Our target is the ribonuclease P protein component from Spirochaetaceae.

Target sequence: MRKNLTKAEILRSKPEISIVFSSKVVYRTQGLHLRIVENDLGWSRVLFTTPRMFRGAVARNRARRHVREVYRLIKGQLRGHYDMAFVLYPGLYEFSDRFLQVETLLRRAEAIPQS

Starting nanobody, numbered sequentially along the chain: EVQLVESGGGLVQPGGSLRLSCAASGSTFSIATSAWYRQAPGKGRELVAGIDTGGYTNYADSVKGRFTISRDNAKNTLYLQMNSLRPEDTAVYYCAFRLVRLDTNKPKRYWGQGTLVTVSS

Co-folded model of the target and the binder:
């Protein structure tokens, strides 16, 4: 398992982000939202972002670190090649809570196996 | 509207080279990602190579080291340099662009008409 996501795996350009946020379907659970679309690249890309109301740099960085690590653990199960935007909401969420959030949304999107 | 014009296909001997081009025309869009696909007779369309806005690329295992995707952003033109061609590379090659129209902010995927590449002795 690689220790970090590579630069190629990070979704960063405005038109590419616009495509993901143009998705009609948003998968939601308490603490996390997901937008996800298939891409034409042959690898998956991800963005972890926080809404304006998520105050506190330490709390934002902790949330991003947790969800990023959860994604790193789960990405090997992806059934396709996707561009994904995770929007992280504040809360008293530990690593295991973030794992459930990510897993639940990816299962609902049918992006990973159900079991 | 946006049109994609492919060129550069043809007949070539094994070991030869070809360069495919795909030019996007129109002035009201921003290109996000581009790709080359191919479809051999009796098979499904498969991804050959992709390139993102930052220039990161990926290749199908069957073409790695032989094919190079590139893009000229000033000309909105996508290229596929194909070296060391083999008979199994014979297919219709299609370019694909994902773009966002600037007037509507709507994303759309455009396909070229296809260009035939035949590799035969």
């Amino acid at each position: 398992m690689r220790k970090n996501l590579t630069k190629a795996e990070i979704l960063r350009s405005k038109p590419e982000i616009s495509i993901v946020f143009s998705s009609k379907v948003v998968y939601r659970t308490q603490g996390l939202h997901l937008r996800i679309v298939e891409n034409d690249l042959g690898w998956s890309r991800v963005l972890f972002t926080t809404p304006r109301m998520f105050r506190g740099a330490v709390a934002r960085n902790r949330a991003r670190r947790h969800v990023r690590e959860v994604y790193r653990l789960i990405k090997g199960q992806l059934r396709g090649h996707y561009d994904m935007a995770f929007v992280l909401y504040p809360g008293l969420y530990e690593f295991s809570d973030r794992f459930l959030q990510v897993e639940t949304l990816l299962r609902r999107a049918e992006a990973i196996p159900q079991s | 509207e946006v049109q994609l014009v492919e060129s550069g296909g043809g007949l070539v001997q094994p070991g030869g080279s070809l360069r495919l081009s795909c030019a996007a025309s129109g002035s009201t869009f921003s290109i996000a990602t581009s790709a080359w696909y191919r479809q051999a007779p009796g098979k499904g369309r498969e991804l050959v190579a992709g390139i993102d806005t930052g220039g990161y690329t990926n290749y199908a295992d069957s073409v790695k080291g032989r094919f190079t995707i590139s893009r000229d952003n000033a000309k909105n033109t996508l290229y596929l340099q194909m070296n060391s061609l083999r008979p199994e590379d014979t297919a219709v090659y299609y370019c694909a662009f994902r773009l966002v129209r600037l007037d509507t902010n709507k994303p759309k995927r455009y396909w070229g008409q296809g260009t035939l590449v035949t590799v035969s002795s």

Every structure and every change in binding we discuss comes from computation, and none has been measured.

## Design 1: T33V

We begin in the binder's CDR1, where Thr33 rests against the target's Glu16 and Leu41, and swap its hydroxyl for a methyl. Predicted binding is essentially unchanged. Valine keeps both contacts and adds Asp40, while the binder's Asn58 loses a backbone hydrogen bond. Similar shape seems sufficient here. The starting sequence remains the parent, meaning the best design so far.

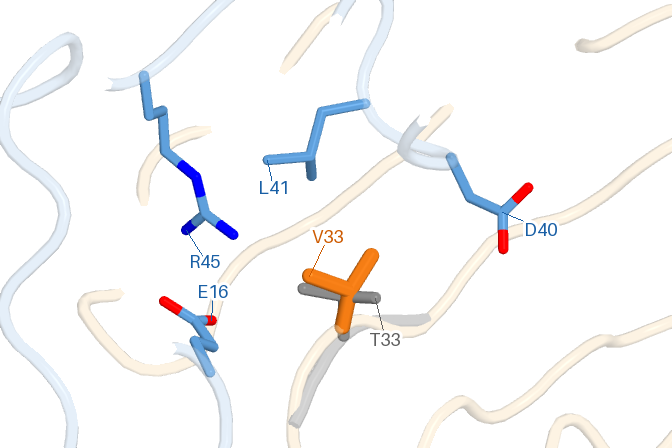
T33V near target Glu16, Asp40, Leu41 and Arg45, with the old side chain gray, the new one orange and the target's residues blue. These views use one predicted model apiece and draw its polar contacts as dashes; the text goes by what most predictions agree on, which may be fewer bonds.

## Design 2: T57Y

Thr57, in CDR2, only grazes the target's Trp43. With tyrosine there, the nanobody is far more likely to bind, by the model. Yet the ring makes just as little contact, so the interface offers no explanation. We carry T57Y forward.

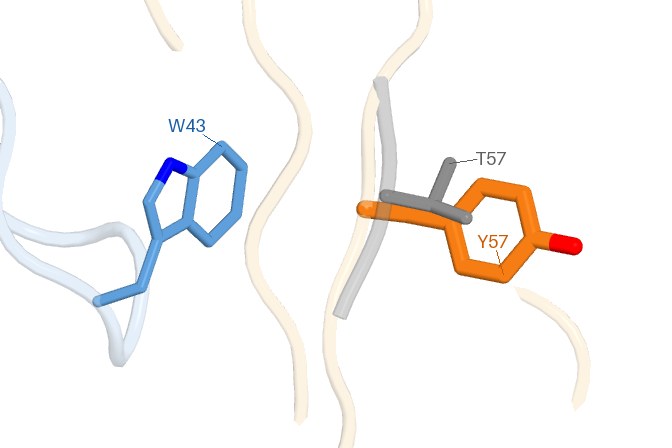
T57Y beside target Trp43.

## Design 3: Y56K

Next door, the binder's Tyr56 lies against the target's Lys7, Ala8 and Trp43. Lysine is predicted to impair binding severely. It keeps Ala8 and Trp43 but loses Lys7, and the binder's Ala35 comes away from Asp40. A flexible chain is probably a poor substitute for a broad ring. We keep the parent.

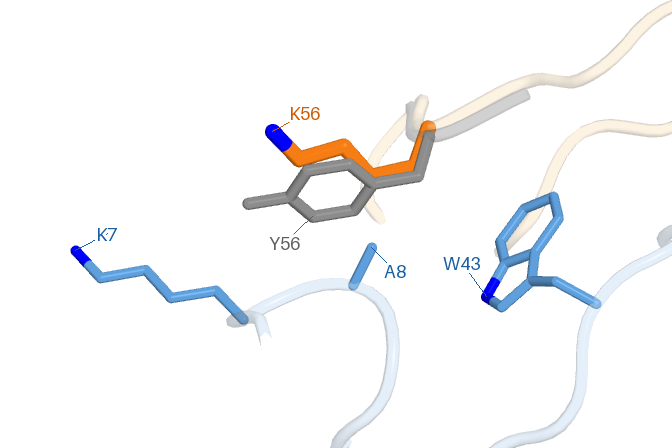
Y56K with target Lys7, Ala8 and Trp43.

## Design 4: D52T

Asp52, in CDR2, forms a salt bridge with the target's Arg45 and touches Leu41 and Trp43, but also sits near negatively charged Glu16. Threonine is predicted to be harmless, with no gain, so the parent stays.

The packing survives, while both attraction and repulsion disappear, perhaps cancelling out. Elsewhere, the binder's Ser30 gains contact with Pro15, Thr33 leaves Glu16, and Thr53 loses hydrogen bonds to Ser13 and Glu16.

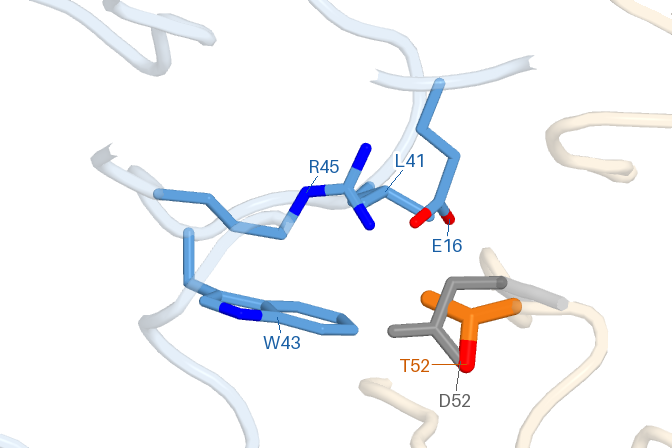
D52T among target Glu16, Leu41, Trp43 and Arg45.

## Design 5: Y56D

Now we put a negative charge in place of Tyr56, the binder's ring against Lys7, Ala8 and Trp43. This is predicted to be very harmful, and we drop it. Aspartate still touches Ala8 and Trp43 but misses Lys7, despite their opposite charges. Since either charge fares badly, the lost ring is the likelier cause.

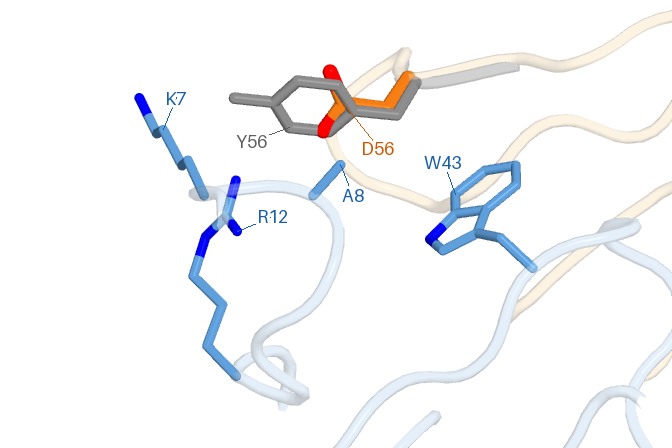
Y56D with target Lys7, Ala8, Arg12 and Trp43.

## Design 6: P107W

Over in CDR3, Pro107 meets Ile19 and Ser22 on a target helix. Tryptophan is predicted to improve binding, and this design becomes the parent.

The new ring touches only Ile19, but look at its neighbors. The binder's Val100 and Arg98 also gain packing against Ile19, and Arg98 against Asn39. In exchange, Arg98 loses its packing on Asp40, and Ala32 leaves Glu16. Better burial of the hydrophobic Ile19 plausibly accounts for the gain.

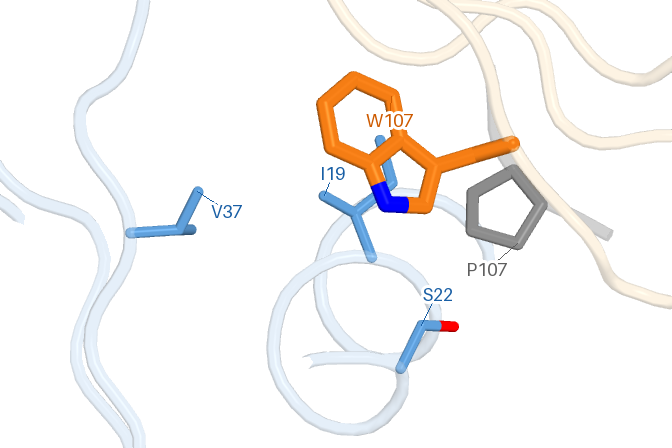
P107W near target Ile19, Ser22 and Val37.

## Design 7: N58E

Back in CDR2, Asn58 hydrogen-bonds to the backbone of the target's Gly42 and leans on Trp43. Glutamate makes binding much less likely, by the model, so we keep asparagine. No reliable bound arrangement emerges, leaving no new contacts to read. Glutamate is longer and lacks the amide's hydrogen-bond donor, which may spoil the fit to that backbone.

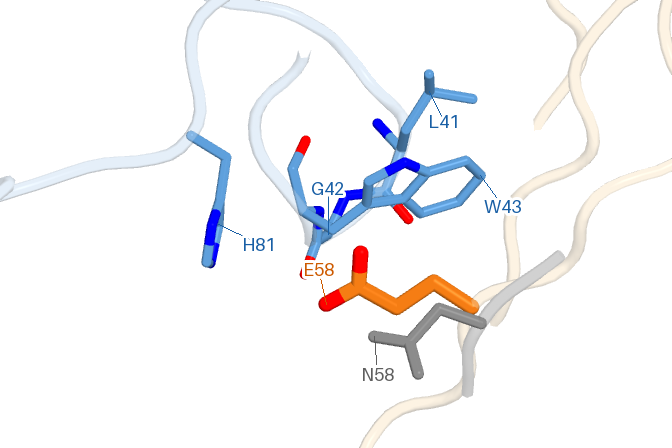
N58E laid onto the parent's pose, with target Leu41, Gly42, Trp43 and His81.

## Design 8: Y57L

The binder's Tyr57 only brushes the target's Trp43. We try leucine, and it is predicted to impair binding greatly. The model cannot settle on a placement for this nanobody, and losing so faint a contact does not explain why. Tyrosine stays.

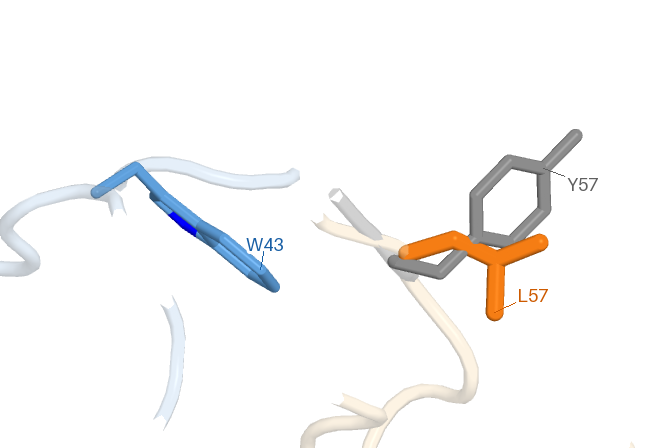
Y57L laid onto the parent's pose, beside target Trp43.

## Design 9: D52N

Here we turn the binder's Asp52 into an amide, at its spot between Arg45, Glu16, Leu41 and Trp43. The mutation is predicted to be very harmful and is set aside. The bound arrangement becomes uncertain. It is tempting to blame the lost salt bridge, but threonine gave that up harmlessly in an earlier parent, so charge alone cannot explain this.

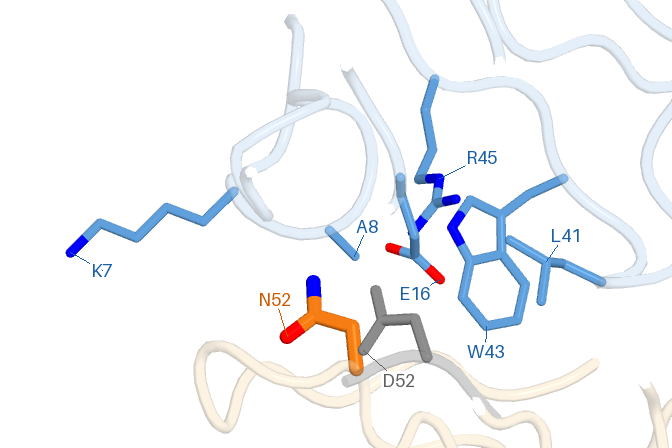
D52N with target Lys7, Ala8, Glu16, Leu41, Trp43 and Arg45.

## Design 10: T53Y

Thr53, in CDR2, hydrogen-bonds to the target's Ser13 and Glu16, and also holds Glu16 through packing and a backbone hydrogen bond. With tyrosine, the design is more likely to bind, by the model, and becomes our parent.

The side-chain hydrogen bonds go, the backbone one remains, and the ring spreads across Ser13, Pro15 and Glu16. Aromatic rings sit well on proline, and this broader contact appears to outweigh the polar bonds.

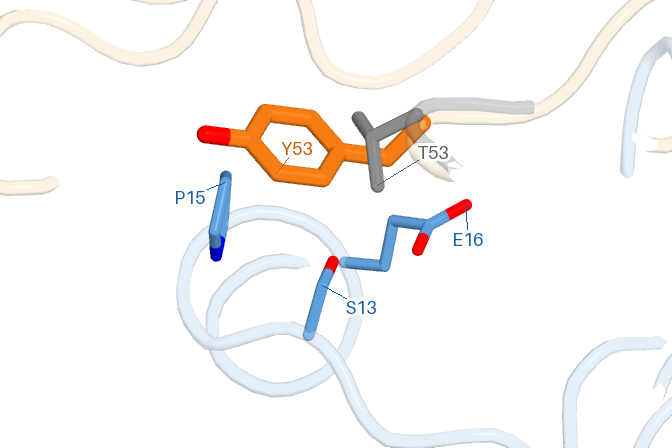
T53Y against target Ser13, Pro15 and Glu16.

## Design 11: I51V

Ile51, in CDR2, has only a glancing contact with the target's Leu41. Shortening it to valine is predicted to impair binding, so isoleucine stays. The contact looks much the same afterward. Perhaps the extra carbon supports the loop from within, but the interface does not tell us.

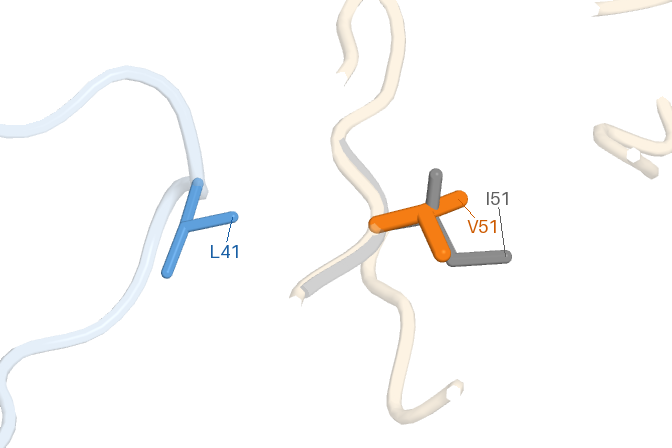
I51V near target Leu41.

## Design 12: T33V

We meet T33V again, in a parent now carrying T57Y, P107W and T53Y, where Thr33 still touches the target's Glu16 and Leu41. This time it is predicted to be harmful, and we keep threonine. Valine touches Asp40 and Leu41 but loses Glu16, which it retained before. That may be the cost, and it suggests that a mutation's effect depends on its surroundings.

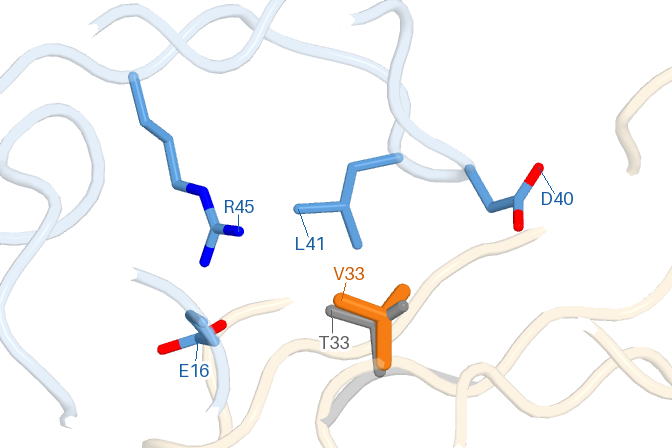
T33V with target Glu16, Asp40, Leu41 and Arg45.

## Design 13: R109Y

Arg109, in CDR3, forms a salt bridge with the target's Asp40. Tyrosine leaves the nanobody far less likely to bind, by the model, and the parent stands. We get no trustworthy complex to inspect. A neutral ring cannot replace that charge pairing, which suggests the bridge helps anchor the binder.

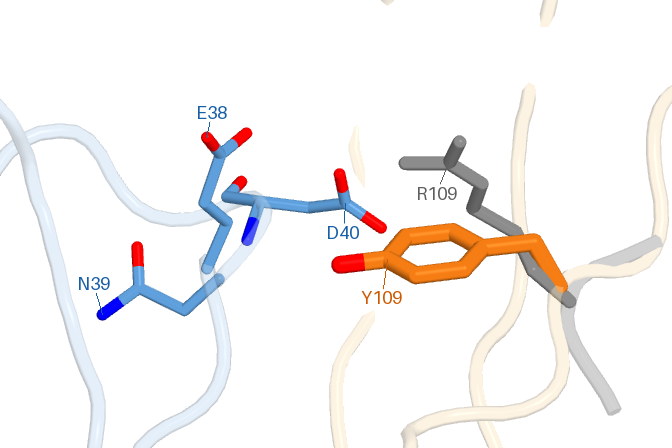
R109Y laid onto the parent's pose, with target Glu38, Asn39 and Asp40.

## Design 14: Y57T

What if the binder's Tyr57, at the fringe of Trp43, goes back to threonine? The reversal is predicted to be neutral, so we keep the parent. Threonine also skims Trp43, and the binder's Asn58 gains a hydrogen bond to the backbone of Leu41. Tyrosine's large early advantage is no longer visible, possibly because the later mutations steady the complex without it.

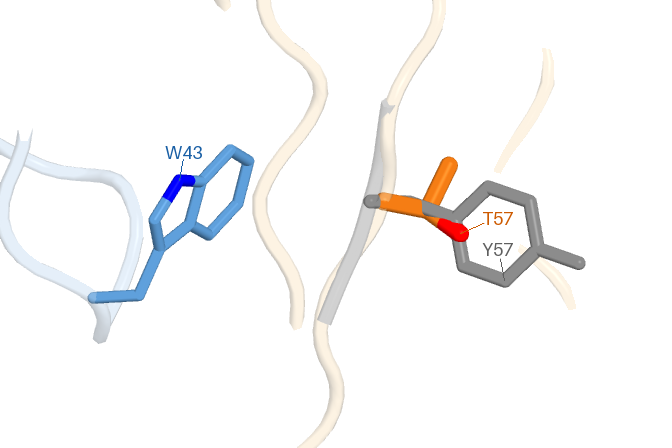
Y57T beside target Trp43.

## Design 15: T33D

Now the binder's Thr33, against Glu16 and Leu41, becomes aspartate. This is predicted to impair binding, and we discard it.

Aspartate keeps Leu41 and gains a salt bridge to Arg45, but lies near the target's acidic Glu16, Asp40 and Asp83. The binder's Arg98 also switches its salt bridge from Asp40 to Asp83 and approaches the positive Arg45. These repulsions probably outweigh the new attraction.

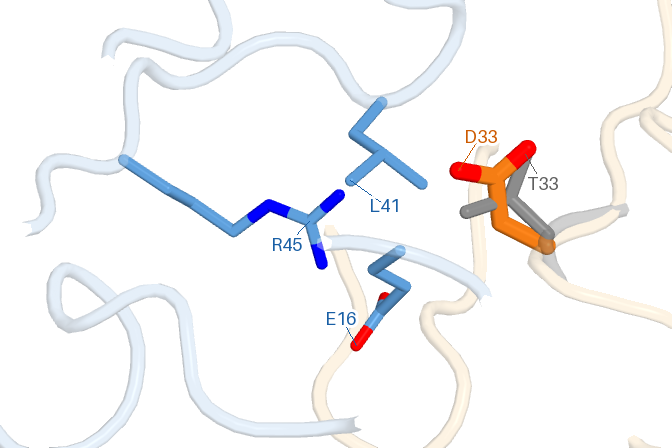
T33D with target Glu16, Leu41 and Arg45.

## Design 16: Y53F

The binder's Tyr53 covers the target's Ser13, Pro15 and Glu16, with a backbone hydrogen bond to Glu16. Removing its hydroxyl makes the design about as likely to bind, by the model. Phenylalanine preserves all these contacts, so the ring seems to supply the benefit. The parent is unchanged.

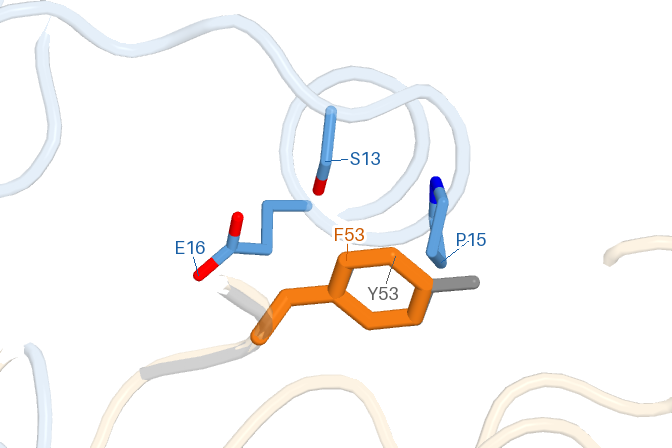
Y53F against target Ser13, Pro15 and Glu16.

## Design 17: N58F

We return to the binder's Asn58, bonded to the Gly42 backbone and touching Trp43, and try an aromatic ring. It is predicted to be very harmful and goes no further. The model finds no convincing way to seat this binder. Phenylalanine might in principle stack on tryptophan, but it cannot supply the hydrogen bond and may be too bulky.

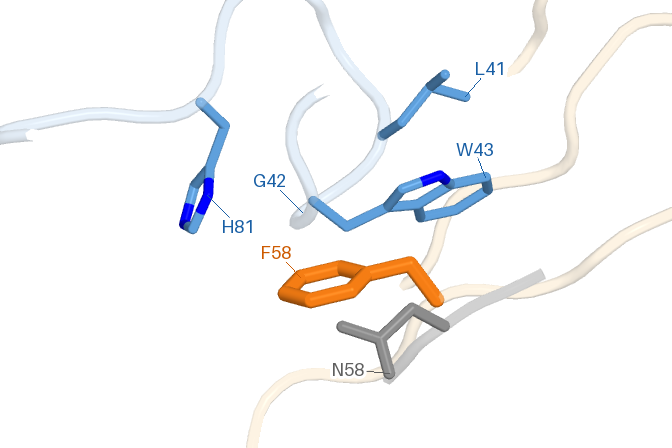
N58F laid onto the parent's pose, with target Leu41, Gly42, Trp43 and His81.

## Design 18: N58V

Valine offers a compact alternative to the binder's Asn58 beside Gly42 and Trp43. It is predicted to impair binding sharply, and asparagine stays. Again the placement is uncertain, so bulk cannot be the whole story. Glutamate, phenylalanine and valine all lack asparagine's short amide, which probably suits this target loop in both shape and hydrogen bonding.

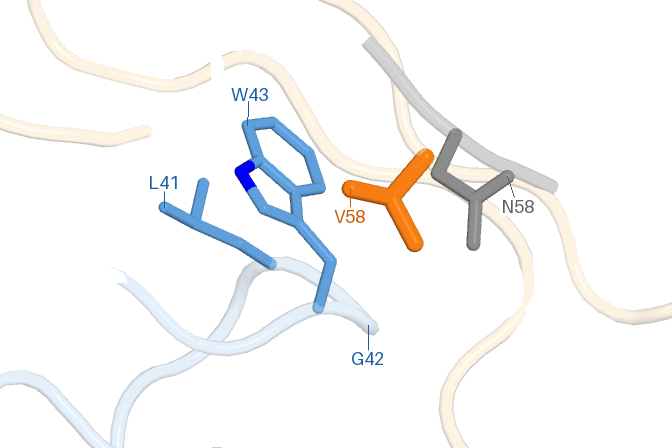
N58V laid onto the parent's pose, with target Leu41, Gly42 and Trp43.

## Design 19: Y56F

We remove the hydroxyl from the binder's Tyr56, which rests on Lys7, Ala8 and Trp43. This is predicted to be harmless, though no improvement, and we retain the parent. Phenylalanine keeps all those contacts. Set beside lysine and aspartate, that points to the aromatic ring as what matters.

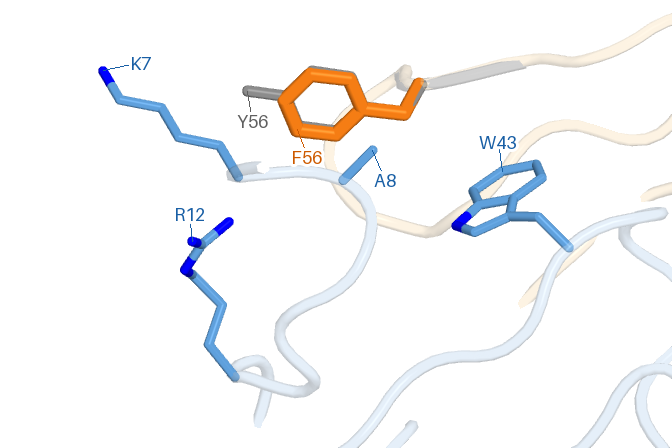
Y56F with target Lys7, Ala8, Arg12 and Trp43.

## What this target wants

The best design is Design 10, carrying T53Y, T57Y and P107W. By the model, it is far more likely to bind than the starting nanobody, and its interface is confidently predicted.

Final sequence: EVQLVESGGGLVQPGGSLRLSCAASGSTFSIATSAWYRQAPGKGRELVAGIDYGGYYNYADSVKGRFTISRDNAKNTLYLQMNSLRPEDTAVYYCAFRLVRLDTNKWKRYWGQGTLVTVSS

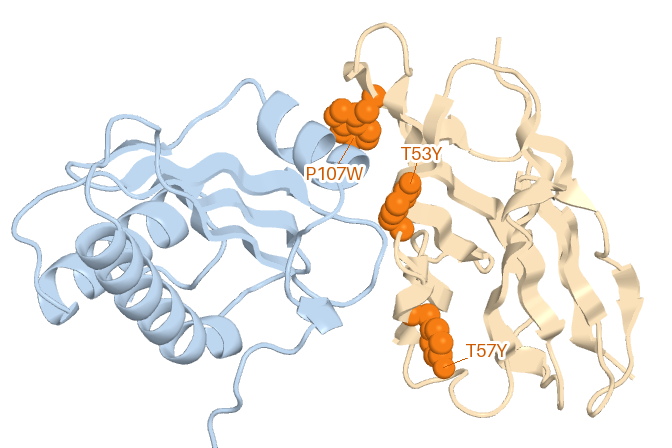
The whole final complex, with the target pale blue, the binder pale orange and side chains that differ from the start as orange spheres.

The predictions favor aromatic rings at three binder positions: 53 over the target's Pro15, 56 against Lys7, Ala8 and Trp43, and 107 on Ile19. Tyrosine and phenylalanine serve about equally at 53 and 56, while tryptophan improves on proline at 107.

They also favor precise polar partners for the target loop from Asp40 to Trp43: Asn58 for the Gly42 backbone, and Arg109 for Asp40. The binder's Arg98 and framework Tyr37 also engage Asp40, and Leu47 rests on Asp40 and Leu41, although these positions are untested.

Position 33 does best with small, neutral threonine, and 51 with isoleucine. Position 52 accepts aspartate or threonine. Position 57 accepts tyrosine, or threonine once the other gains are in place.

Finally, the predictions argue against a charge at 56, an acid at 33, asparagine at 52, leucine at 57, and giving up Asn58 or Arg109. Even a residue that hardly meets the target can matter, so each mutation needs judging in the parent that will carry it.